# Fitting a minibinder to a Streptomyces helix-turn-helix protein

A tryptophan on an alanine-rich helix, beside the edge of a β-strand, marks the binding site on this target, a helix-turn-helix domain-containing protein from Streptomyces. All structures and binding effects described here come from calculation, not experiment.

Target sequence: ARLLERAGAHAAAGVSGARSGLAELGTDWREAAAAARAALAEPRLGPVAEWRSIGPYRLLTALPPGAPGDPAVRPLLTPAHRELAHTAEVFLDHAGQAGRTAAELGIHRQTLYYRLSRVEKLTGLSLTDGEDRLLLHMALKGARL

Starting binder, 85 residues: DDRFDDEIFDKIADLVAKIVDFVPDKFPKSDDKRLEFEDDGVPFVITKLPDDDDDDDDDDDAKYEVEVMLRDDDGKLFAISIIIV

The predicted pose of the binder on its target:
Amino acid sequence: ARLLERAGAHAAAGVSGARSGLAELGTDWREAAAAARAALAEPRLGPVAEWRSIGPYRLLTALPPGAPGDPAVRPLLTPAHRELAHTAEVFLDHAGQAGRTAAELGIHRQTLYYRLSRVEKLTGLSLTDGEDRLLLHMALKGARL
Amino acid sequence: DDRFDDEIFDKIADLVAKIVDFVPDKFPKSDDKRLEFEDDGVPFVITKLPDDDDDDDDDDDAKYEVEVMLRDDDGKLFAISIIIV
Repeated sequence: ARLLERAGAHAAAGVSGARSGLAELGTDWREAAAAARAALAEPRLGPVAEWRSIGPYRLLTALPPGAPGDPAVRPLLTPAHRELAHTAEVFLDHAGQAGRTAAELGIHRQTLYYRLSRVEKLTGLSLTDGEDRLLLHMALKGARL
Repeated sequence: DDRFDDEIFDKIADLVAKIVDFVPDKFPKSDDKRLEFEDDGVPFVITKLPDDDDDDDDDDDAKYEVEVMLRDDDGKLFAISIIIV
């Protein structure tokens, strides 16, 4: 039996903006679908997310699907580095605030800095560079979709 | 603010929860990939999604997408998309 799978069934929903007239239905469907994908990818948005509230996923869900990810970030996106990728994303979500990041992850700051150094080595990107942070952040969130 | 207020959002969340509980029972024994039905005047479209795992013998792991279109109190249309995995 699949008792744990049934009890743990995962669902996410997206809600579009409200619009007048039938001519806007395509926009409503695109927004709802995008918000649903975001809520599935990012549990903190769900289980039901309004499209206006999904943040950067409003842009990321509009990108073409199916790419294996940015070449520089791809080594980090492998299952072998899942913990490092998660560490990097939490760091970037906190705008690079080490204290908040370490607290959320339940680790010491020294462990955080070691992991971030490994992230920089794996990707060749600098976590003190704004464009490198943006690229890494987008690639990490995009990989969730 | 142009977001749904908390009361309306709670009603949407309750509807979603009911749909999530309901949908797997609608596809227990069928090869159909898509069902259309109506509940309380609201049309639904349920699509059985392709399984990345090719084992079609395991119906307990089926994935679905549900599409619902509703009107708010002002008569404006909005959509709900639900992914069930």

The binder's fourth strand pairs with the target backbone between His10 and Arg19, and its side chains reach the helix carrying target Trp29. Every mutation is in the binder, and each trial is compared with the baseline, the best design so far.

## Trial 1: p.Asp2Gln, p.Lys76Glu, p.Ile84Ala

Binder loop residue Asp2 forms a salt bridge with target Arg52. On the fourth strand, Lys76 rests against target Ala18 and Arg19, and Ile84 grazes target His10 and Ala11. What does replacing them do?

Computed binding goes down sharply, and no reliable pose emerges. Losing the salt bridge and putting a strand-disfavoring alanine at position 84 could both contribute.

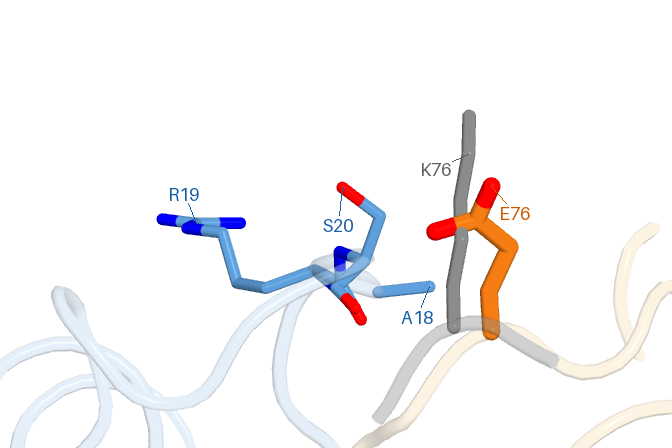
Binder p.Lys76Glu, with the old side chain gray and the new one orange, lies beside target Ala18, Arg19 and Ser20 in blue. Dashes in these pictures mark polar contacts in a single prediction; some don't hold up in repeat predictions, and the text doesn't count them.

## Trial 2: p.Phe4His, p.Val16Ile, p.Met69Val

The binder's loop residue Phe4 contacts target Val15 and Glu50, its helical Val16 meets target Ala13 and Val48, and its third-strand Met69 covers target Leu25 and Trp29. How does the variant rank?

It ranks lower. Val69 keeps its partners, but His4 makes no lasting contact and Ile16 only skims the target, suggesting a looser hydrophobic fit.

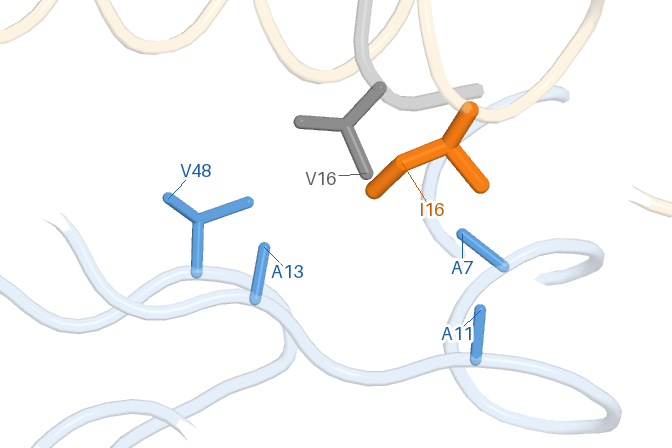
Binder p.Val16Ile appears with target Ala11, Ala13 and Val48.

## Trial 3: p.Ala13Ser, p.Ile80Met

The binder's helical Ala13 grazes target Val48, while its strand residue Ile80 brushes target Val15 and nearby residues. Do serine and methionine make a difference?

The pair is predicted to be neutral and is not kept. Ser13 remains peripheral, and Met80 settles against target Val15 without evident benefit.

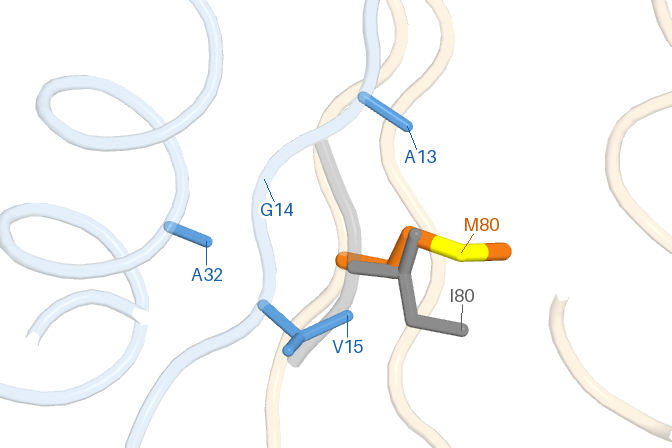
Binder p.Ile80Met appears with target Ala13, Gly14, Val15 and Ala32.

## Trial 4: p.Arg3Gly, p.Ser81Phe

Binder loop residue Arg3 hydrogen-bonds to target Ser53. On the pairing strand, Ser81 shares a backbone bond with target Gly14 and touches target Ala32. What follows from removing one side chain and enlarging the other?

Computed binding goes up, and both mutations enter the baseline. Gly3 hardly meets the target, while Phe81 keeps the backbone bond and spreads over target Ala32, Ala33 and Ala36. These small alanines probably leave room to bury a ring, though neither mutation is tested alone.

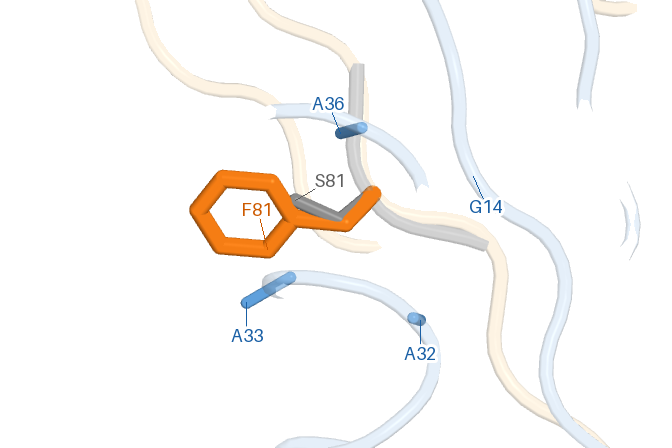
Binder p.Ser81Phe appears with target Gly14, Ala32, Ala33 and Ala36.

## Trial 5: p.Gly3His, p.Val20Glu, p.Val85Leu

In the binder, Gly3 grazes target Glu50, helical Val20 touches target Ala11, and terminal Val85 pairs with target His10. What is the effect of these replacements?

The predicted effect is strongly negative, with no dependable placement of the binder. One plausible cost is burying glutamate's charge against nonpolar target Ala11.

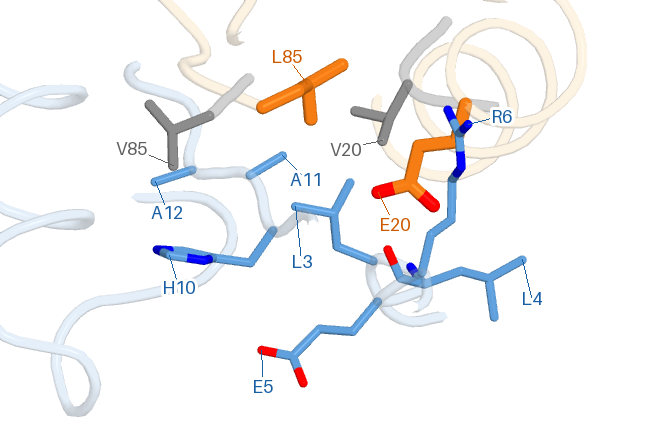
Binder p.Val20Glu and p.Val85Leu are overlaid on the earlier pose, near target Leu3, His10 and Ala11.

## Trial 6: p.Asp2Asn, p.Ala79Met

Binder Asp2 leans on target Arg52, while strand residue Ala79 bonds through its backbone to target Ser16 and touches target Asp28 and Trp29. How do asparagine and methionine fare?

Together they are predicted to be deleterious. Asn2 lets go of the target, and Met79 reaches target Leu25 while binder Val16, Met69 and Ile82 lose packing. Either the lost charge or a poor fit for methionine among these neighbors could be responsible.

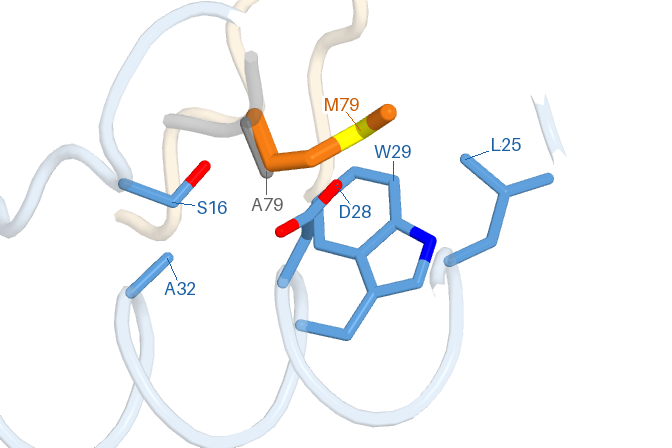
Binder p.Ala79Met appears with target Ser16, Leu25, Asp28 and Trp29.

## Trial 7: p.Val16Ala, p.Phe78Leu, p.Ile84Ala

Binder Val16 meets target Ala13 and Val48, strand residue Phe78 covers target Val15 and Ala18, and Ile84 skims target His10 and Ala11. What happens when all three shrink?

The variant ranks far lower and has no convincing pose. Smaller side chains probably leave gaps over the target strand.

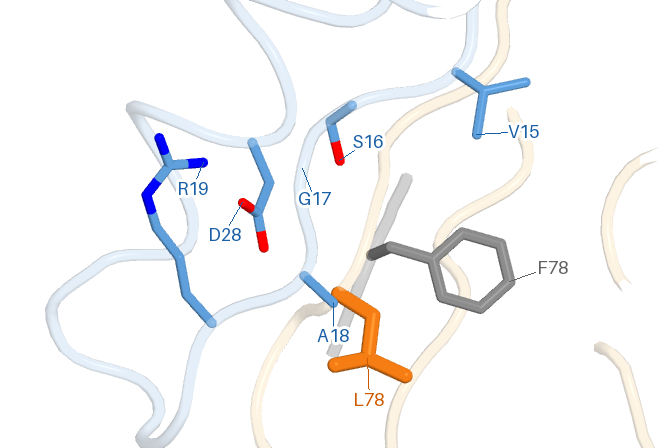
Binder p.Phe78Leu is overlaid on the earlier pose, near target Val15 and Ala18.

## Trial 8: p.Ala17Val, p.Leu77Val

The binder's helical Ala17 touches target Leu3. Its strand residue Leu77 pairs with target Arg19 and contacts target Leu25. How does valine suit these positions?

Computed binding goes down steeply, leaving no trustworthy contacts to explain why. A β-branched valine may sit poorly in the helix, or offer too little reach at position 77.

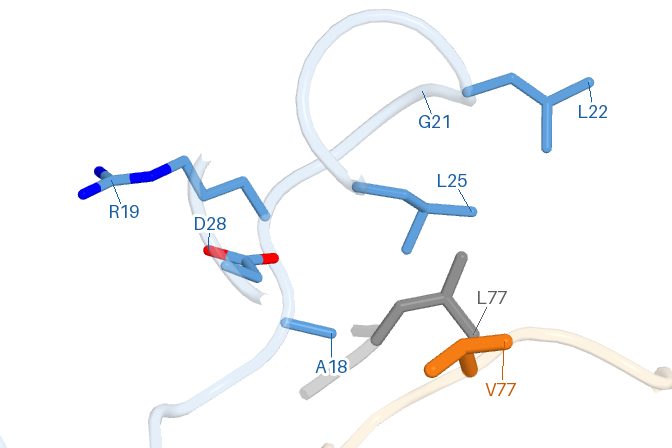
Binder p.Leu77Val appears with target Arg19, Leu22 and Leu25.

## Trial 9: p.Phe4Leu, p.Val20Ile, p.Asp39Ile

Binder Phe4 lies against target Val15 and Glu50, and Val20 against target Ala11, while first-strand Asp39 has no stable target contact. What do aliphatic replacements bring?

They are predicted to be highly deleterious, and the binder's placement becomes uncertain. Crowding at position 20 or a disturbed fold around position 39 is possible, but the cause is unresolved.

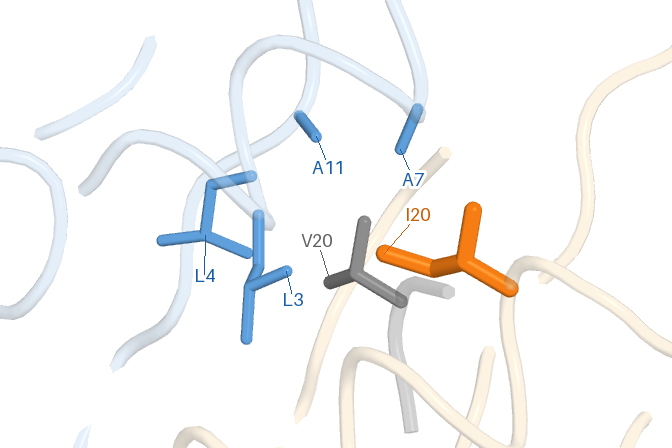
Binder p.Val20Ile appears with target Leu3, Leu4, Ala7 and Ala11.

## Trial 10: p.Ile12Lys, p.Phe78Leu, p.Phe81Ile

The binder's helical Ile12 joins Phe78 on target Val15, and its Phe81 covers the target's helical alanines. Where does changing all three leave the design?

It ranks much lower, without a credible pose. Adding charge to a nonpolar cluster while removing both rings probably undermines the interface core.

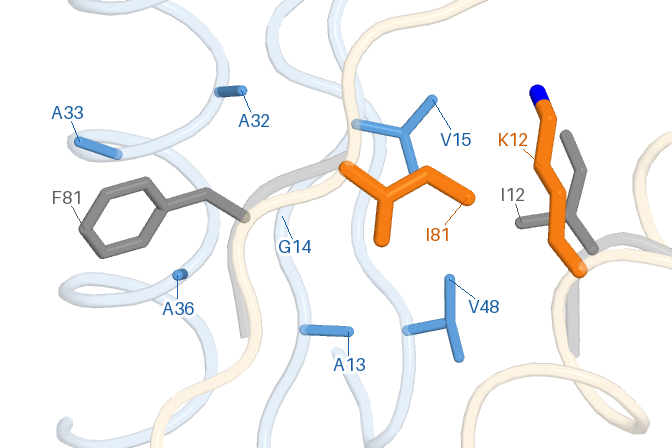
Binder p.Phe81Ile and p.Ile12Lys appear with target Val15, Ala32, Ala36 and Val48.

## Trial 11: p.Phe9Met, p.Ala79Met, p.Ile80Leu

In the binder, helical Phe9 contacts target Val48, Ala79 touches target Asp28 and Trp29, and Ile80 brushes the surface around target Val15. What comes of reshaping these nonpolar side chains?

The combination is predicted to be beneficial and becomes the baseline. Met9 adds target Glu50, Met79 adds target Ala32, and Leu80 rests on target Val15. Binder Glu67 gains a hydrogen bond to target Trp29, which Phe81 now also touches, although some packing elsewhere is lost. Since p.Ala79Met also occurs in trial 6, its value may depend on its neighbors, or the other mutations may supply the gain.

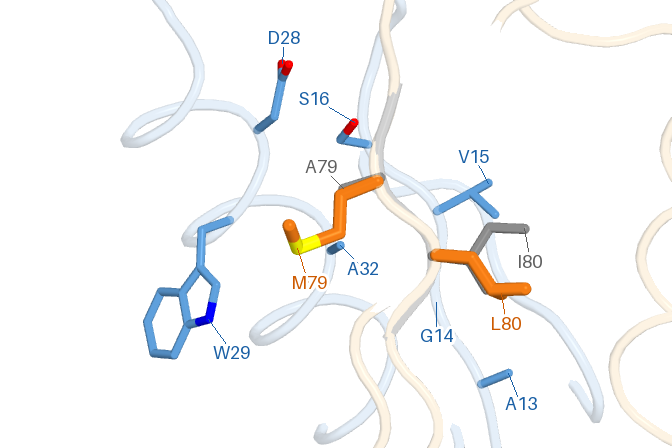
Binder p.Ala79Met and p.Ile80Leu appear with target Val15, Asp28, Trp29 and Ala32.

## Trial 12: p.Phe4Leu, p.Ala13Lys

Binder Phe4 contacts target Val15 and Glu50, now with a backbone hydrogen bond to the latter, and binder Ala13 grazes target Val48. Do leucine and lysine shift the ranking?

It stays about level, so the baseline stands. Leu4 retains only target Val15, while Lys13 lies against target Val48. This tolerance suggests that leucine is not the main problem in trial 9.

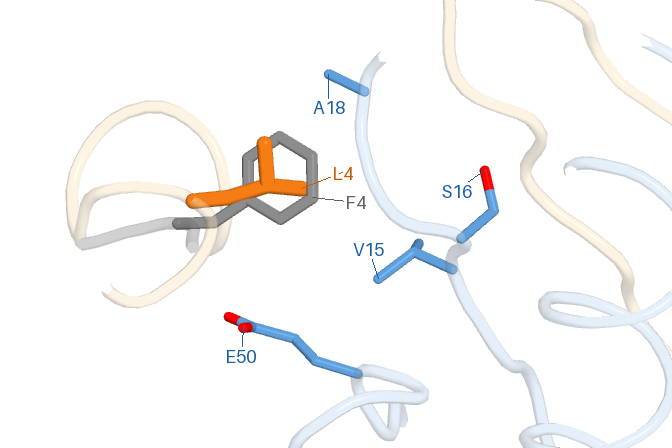
Binder p.Phe4Leu appears with target Val15 and Glu50.

## Trial 13: p.Pro24Arg, p.Lys76Arg

The binder's helical Pro24 has no lasting target contact, while its Lys76 meets target Ala18 and Arg19. What does arginine do at both positions?

The predicted effect is neutral, and neither mutation is retained. Arg24 skims target Gly8 and Ala9, while Arg76 preserves lysine's contacts, probably because it is similarly long and flexible.

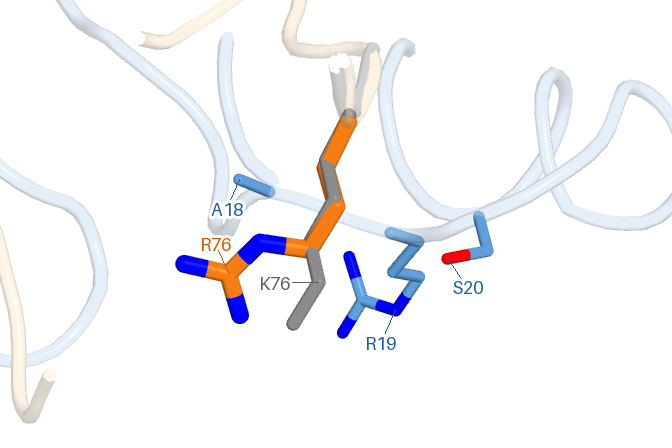
Binder p.Lys76Arg appears with target Ala18, Arg19 and Ser20.

## Trial 14: p.Phe4Tyr, p.Val85Lys

Binder Phe4 sits on target Val15 and Glu50, and Val85 touches and pairs with target His10. Does adding polar groups matter?

Computed binding holds roughly steady, leaving the baseline in place. Tyr4 adds hydrogen bonds to the backbone of target Ser16 and Ala18, and Lys85 stays paired while shifting its packing to target Leu40. The new bonds may merely replace bonds to water.

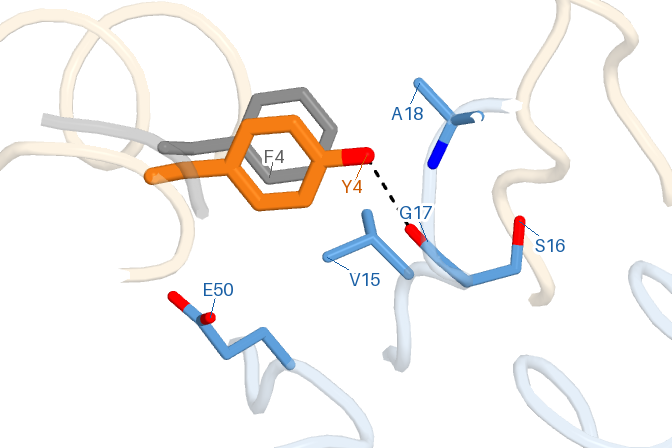
Binder p.Phe4Tyr appears with target Val15, Ser16, Ala18 and Glu50.

## Trial 15: p.Phe4Pro, p.Val16Ala

The backbone of binder Phe4 bonds to target Glu50, and binder Val16 rests on target Ala13. How do proline and alanine compare?

The predicted effect is negative. Pro4 still touches target Val15 but loses the bond, consistent with proline's lack of an amide hydrogen. Ala16 scarcely reaches target Ala13, so both mutations may contribute.

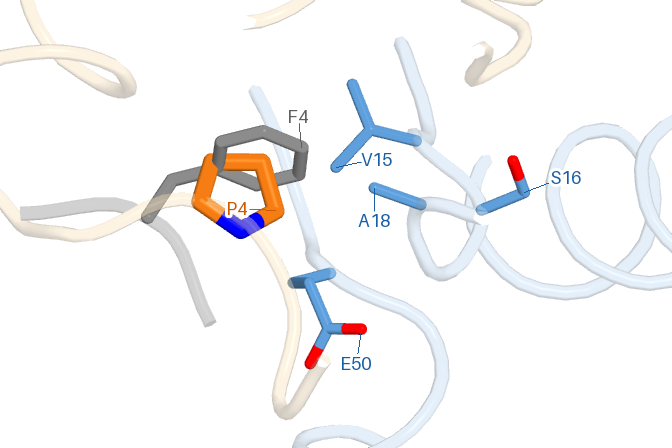
Binder p.Phe4Pro appears with target Val15 and Glu50.

## Trial 16: p.Phe4Leu, p.Val85Gln

Binder Phe4 covers target Val15 and Glu50, while Val85 lies against target His10. What if leucine comes with a terminal glutamine?

The variant ranks about the same and is set aside. Packing on target Glu50 and His10 fades, but both backbone bonds and the contact with target Val15 survive, which apparently suffices.

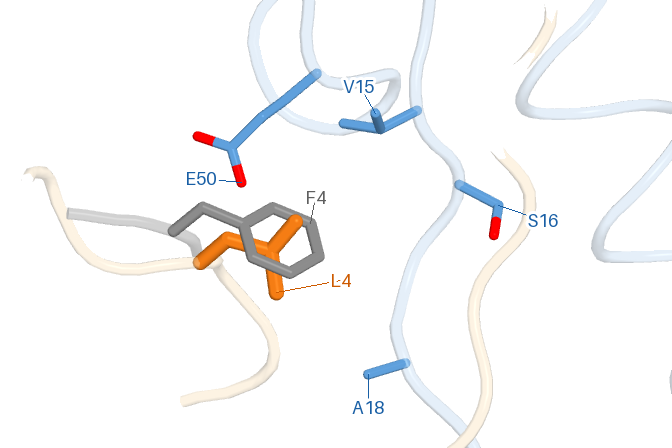
Binder p.Phe4Leu appears with target Val15, Ser16, Ala18 and Glu50.

## Trial 17: p.Leu77Glu, p.Phe81Met

Binder Leu77 now touches target Leu22, and Phe81 spans target Trp29, Ala32, Ala33 and Ala36. How does the strand take glutamate and methionine?

The mutations are predicted to be neutral and are not carried forward. Glu77 loses its packing and approaches the like charge of target Asp28, yet stays paired with target Arg19. Met81 covers the same residues as phenylalanine, suggesting that nonpolar reach matters more here than aromaticity.

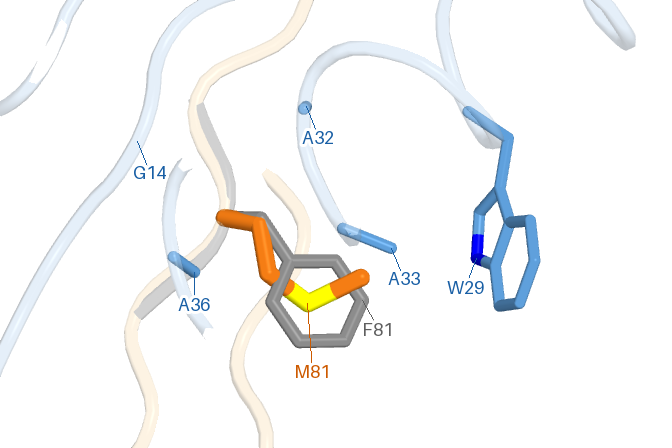
Binder p.Phe81Met appears with target Trp29, Ala32, Ala33 and Ala36.

## Trial 18: p.Lys76Ile, p.Phe78His

Binder Lys76 contacts target Ala18 and Arg19, and Phe78 contacts target Val15 and Ala18. What results from a branched chain and a polar ring?

Computed binding goes down a long way. Both new residues make only glancing contact, binder Leu77 loses its backbone bond to target Arg19, and binder Leu80 leaves target Val15. This end of the strand seems to peel away.

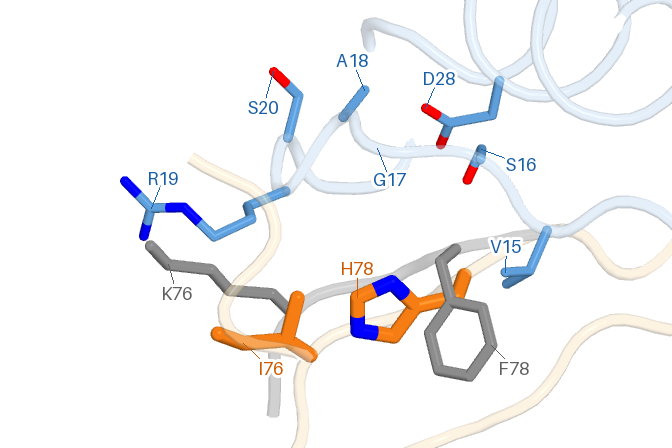
Binder p.Phe78His and p.Lys76Ile appear with target Val15, Ala18 and Arg19.

## Trial 19: p.Asp2Asn, p.Pro24Arg, p.Val85Gln

In the binder, Asp2 now only grazes target Arg52, Pro24 has no steady partner, and Val85 pairs with target His10. What do these mutations change?

The ranking hardly moves, and the baseline remains. Asn2 stays marginal, Arg24 meets target Ala9, Gln85 reaches target Leu40, and binder Asp1 forms a salt bridge with target Arg52. These contacts may be too exposed to add much.

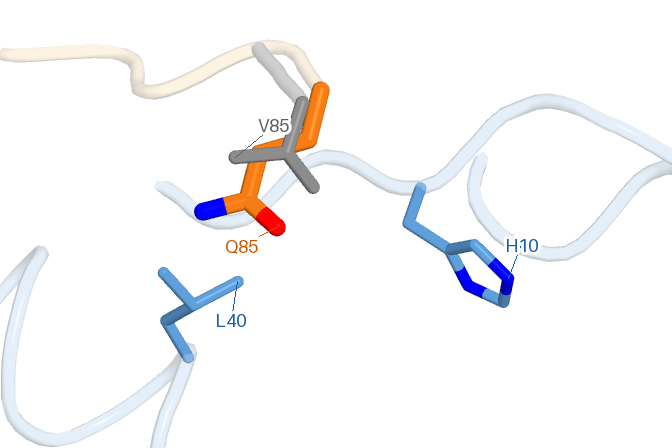
Binder p.Val85Gln appears with target His10 and Leu40.

## The resulting design

The best design comes from trial 11 and carries p.Arg3Gly, p.Phe9Met, p.Ala79Met, p.Ile80Leu and p.Ser81Phe. It ranks far higher than the start, and its interface is predicted with confidence.

Final sequence: DDGFDDEIMDKIADLVAKIVDFVPDKFPKSDDKRLEFEDDGVPFVITKLPDDDDDDDDDDDAKYEVEVMLRDDDGKLFMLFIIIV

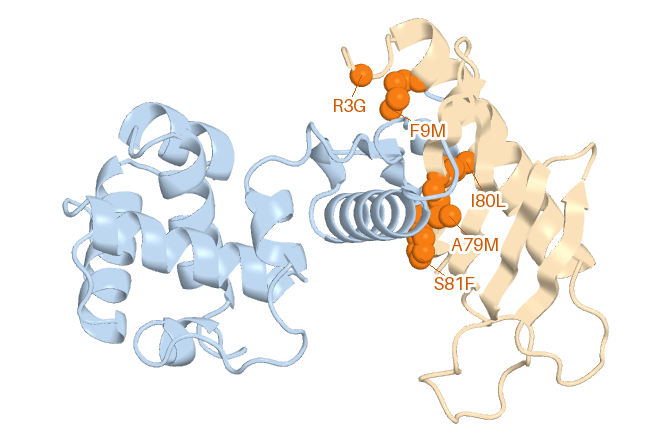
The whole complex shows the target in pale blue and the binder in pale orange, with side chains that differ from the start as orange spheres.

## What this target wants from a binder

The predictions favor a strand whose positions 77, 79, 81, 83 and 85 pair with the backbones of target Arg19, Ser16, Gly14, Ala12 and His10. Facing the target helix, they favor a large nonpolar residue at 81, phenylalanine or methionine, flanked by binder Ile83 and, in combination with Met9 and Leu80, Met79.

Over target Ala11, Ala13, Val15 and Val48, they favor hydrophobic cover from binder Met9, Ile12, Val16, Val20, Phe78 and Leu80. Binder position 4 accepts phenylalanine, tyrosine or leucine, 76 accepts lysine or arginine, and 85 tolerates polar side chains.

The predictions discourage putting charge into that hydrophobic cover, proline at position 4, and replacing binder Val16, Val20, Phe78 or Ile84, although each warning rests on combined mutations. Extra polar contacts around the rim bring little computed gain.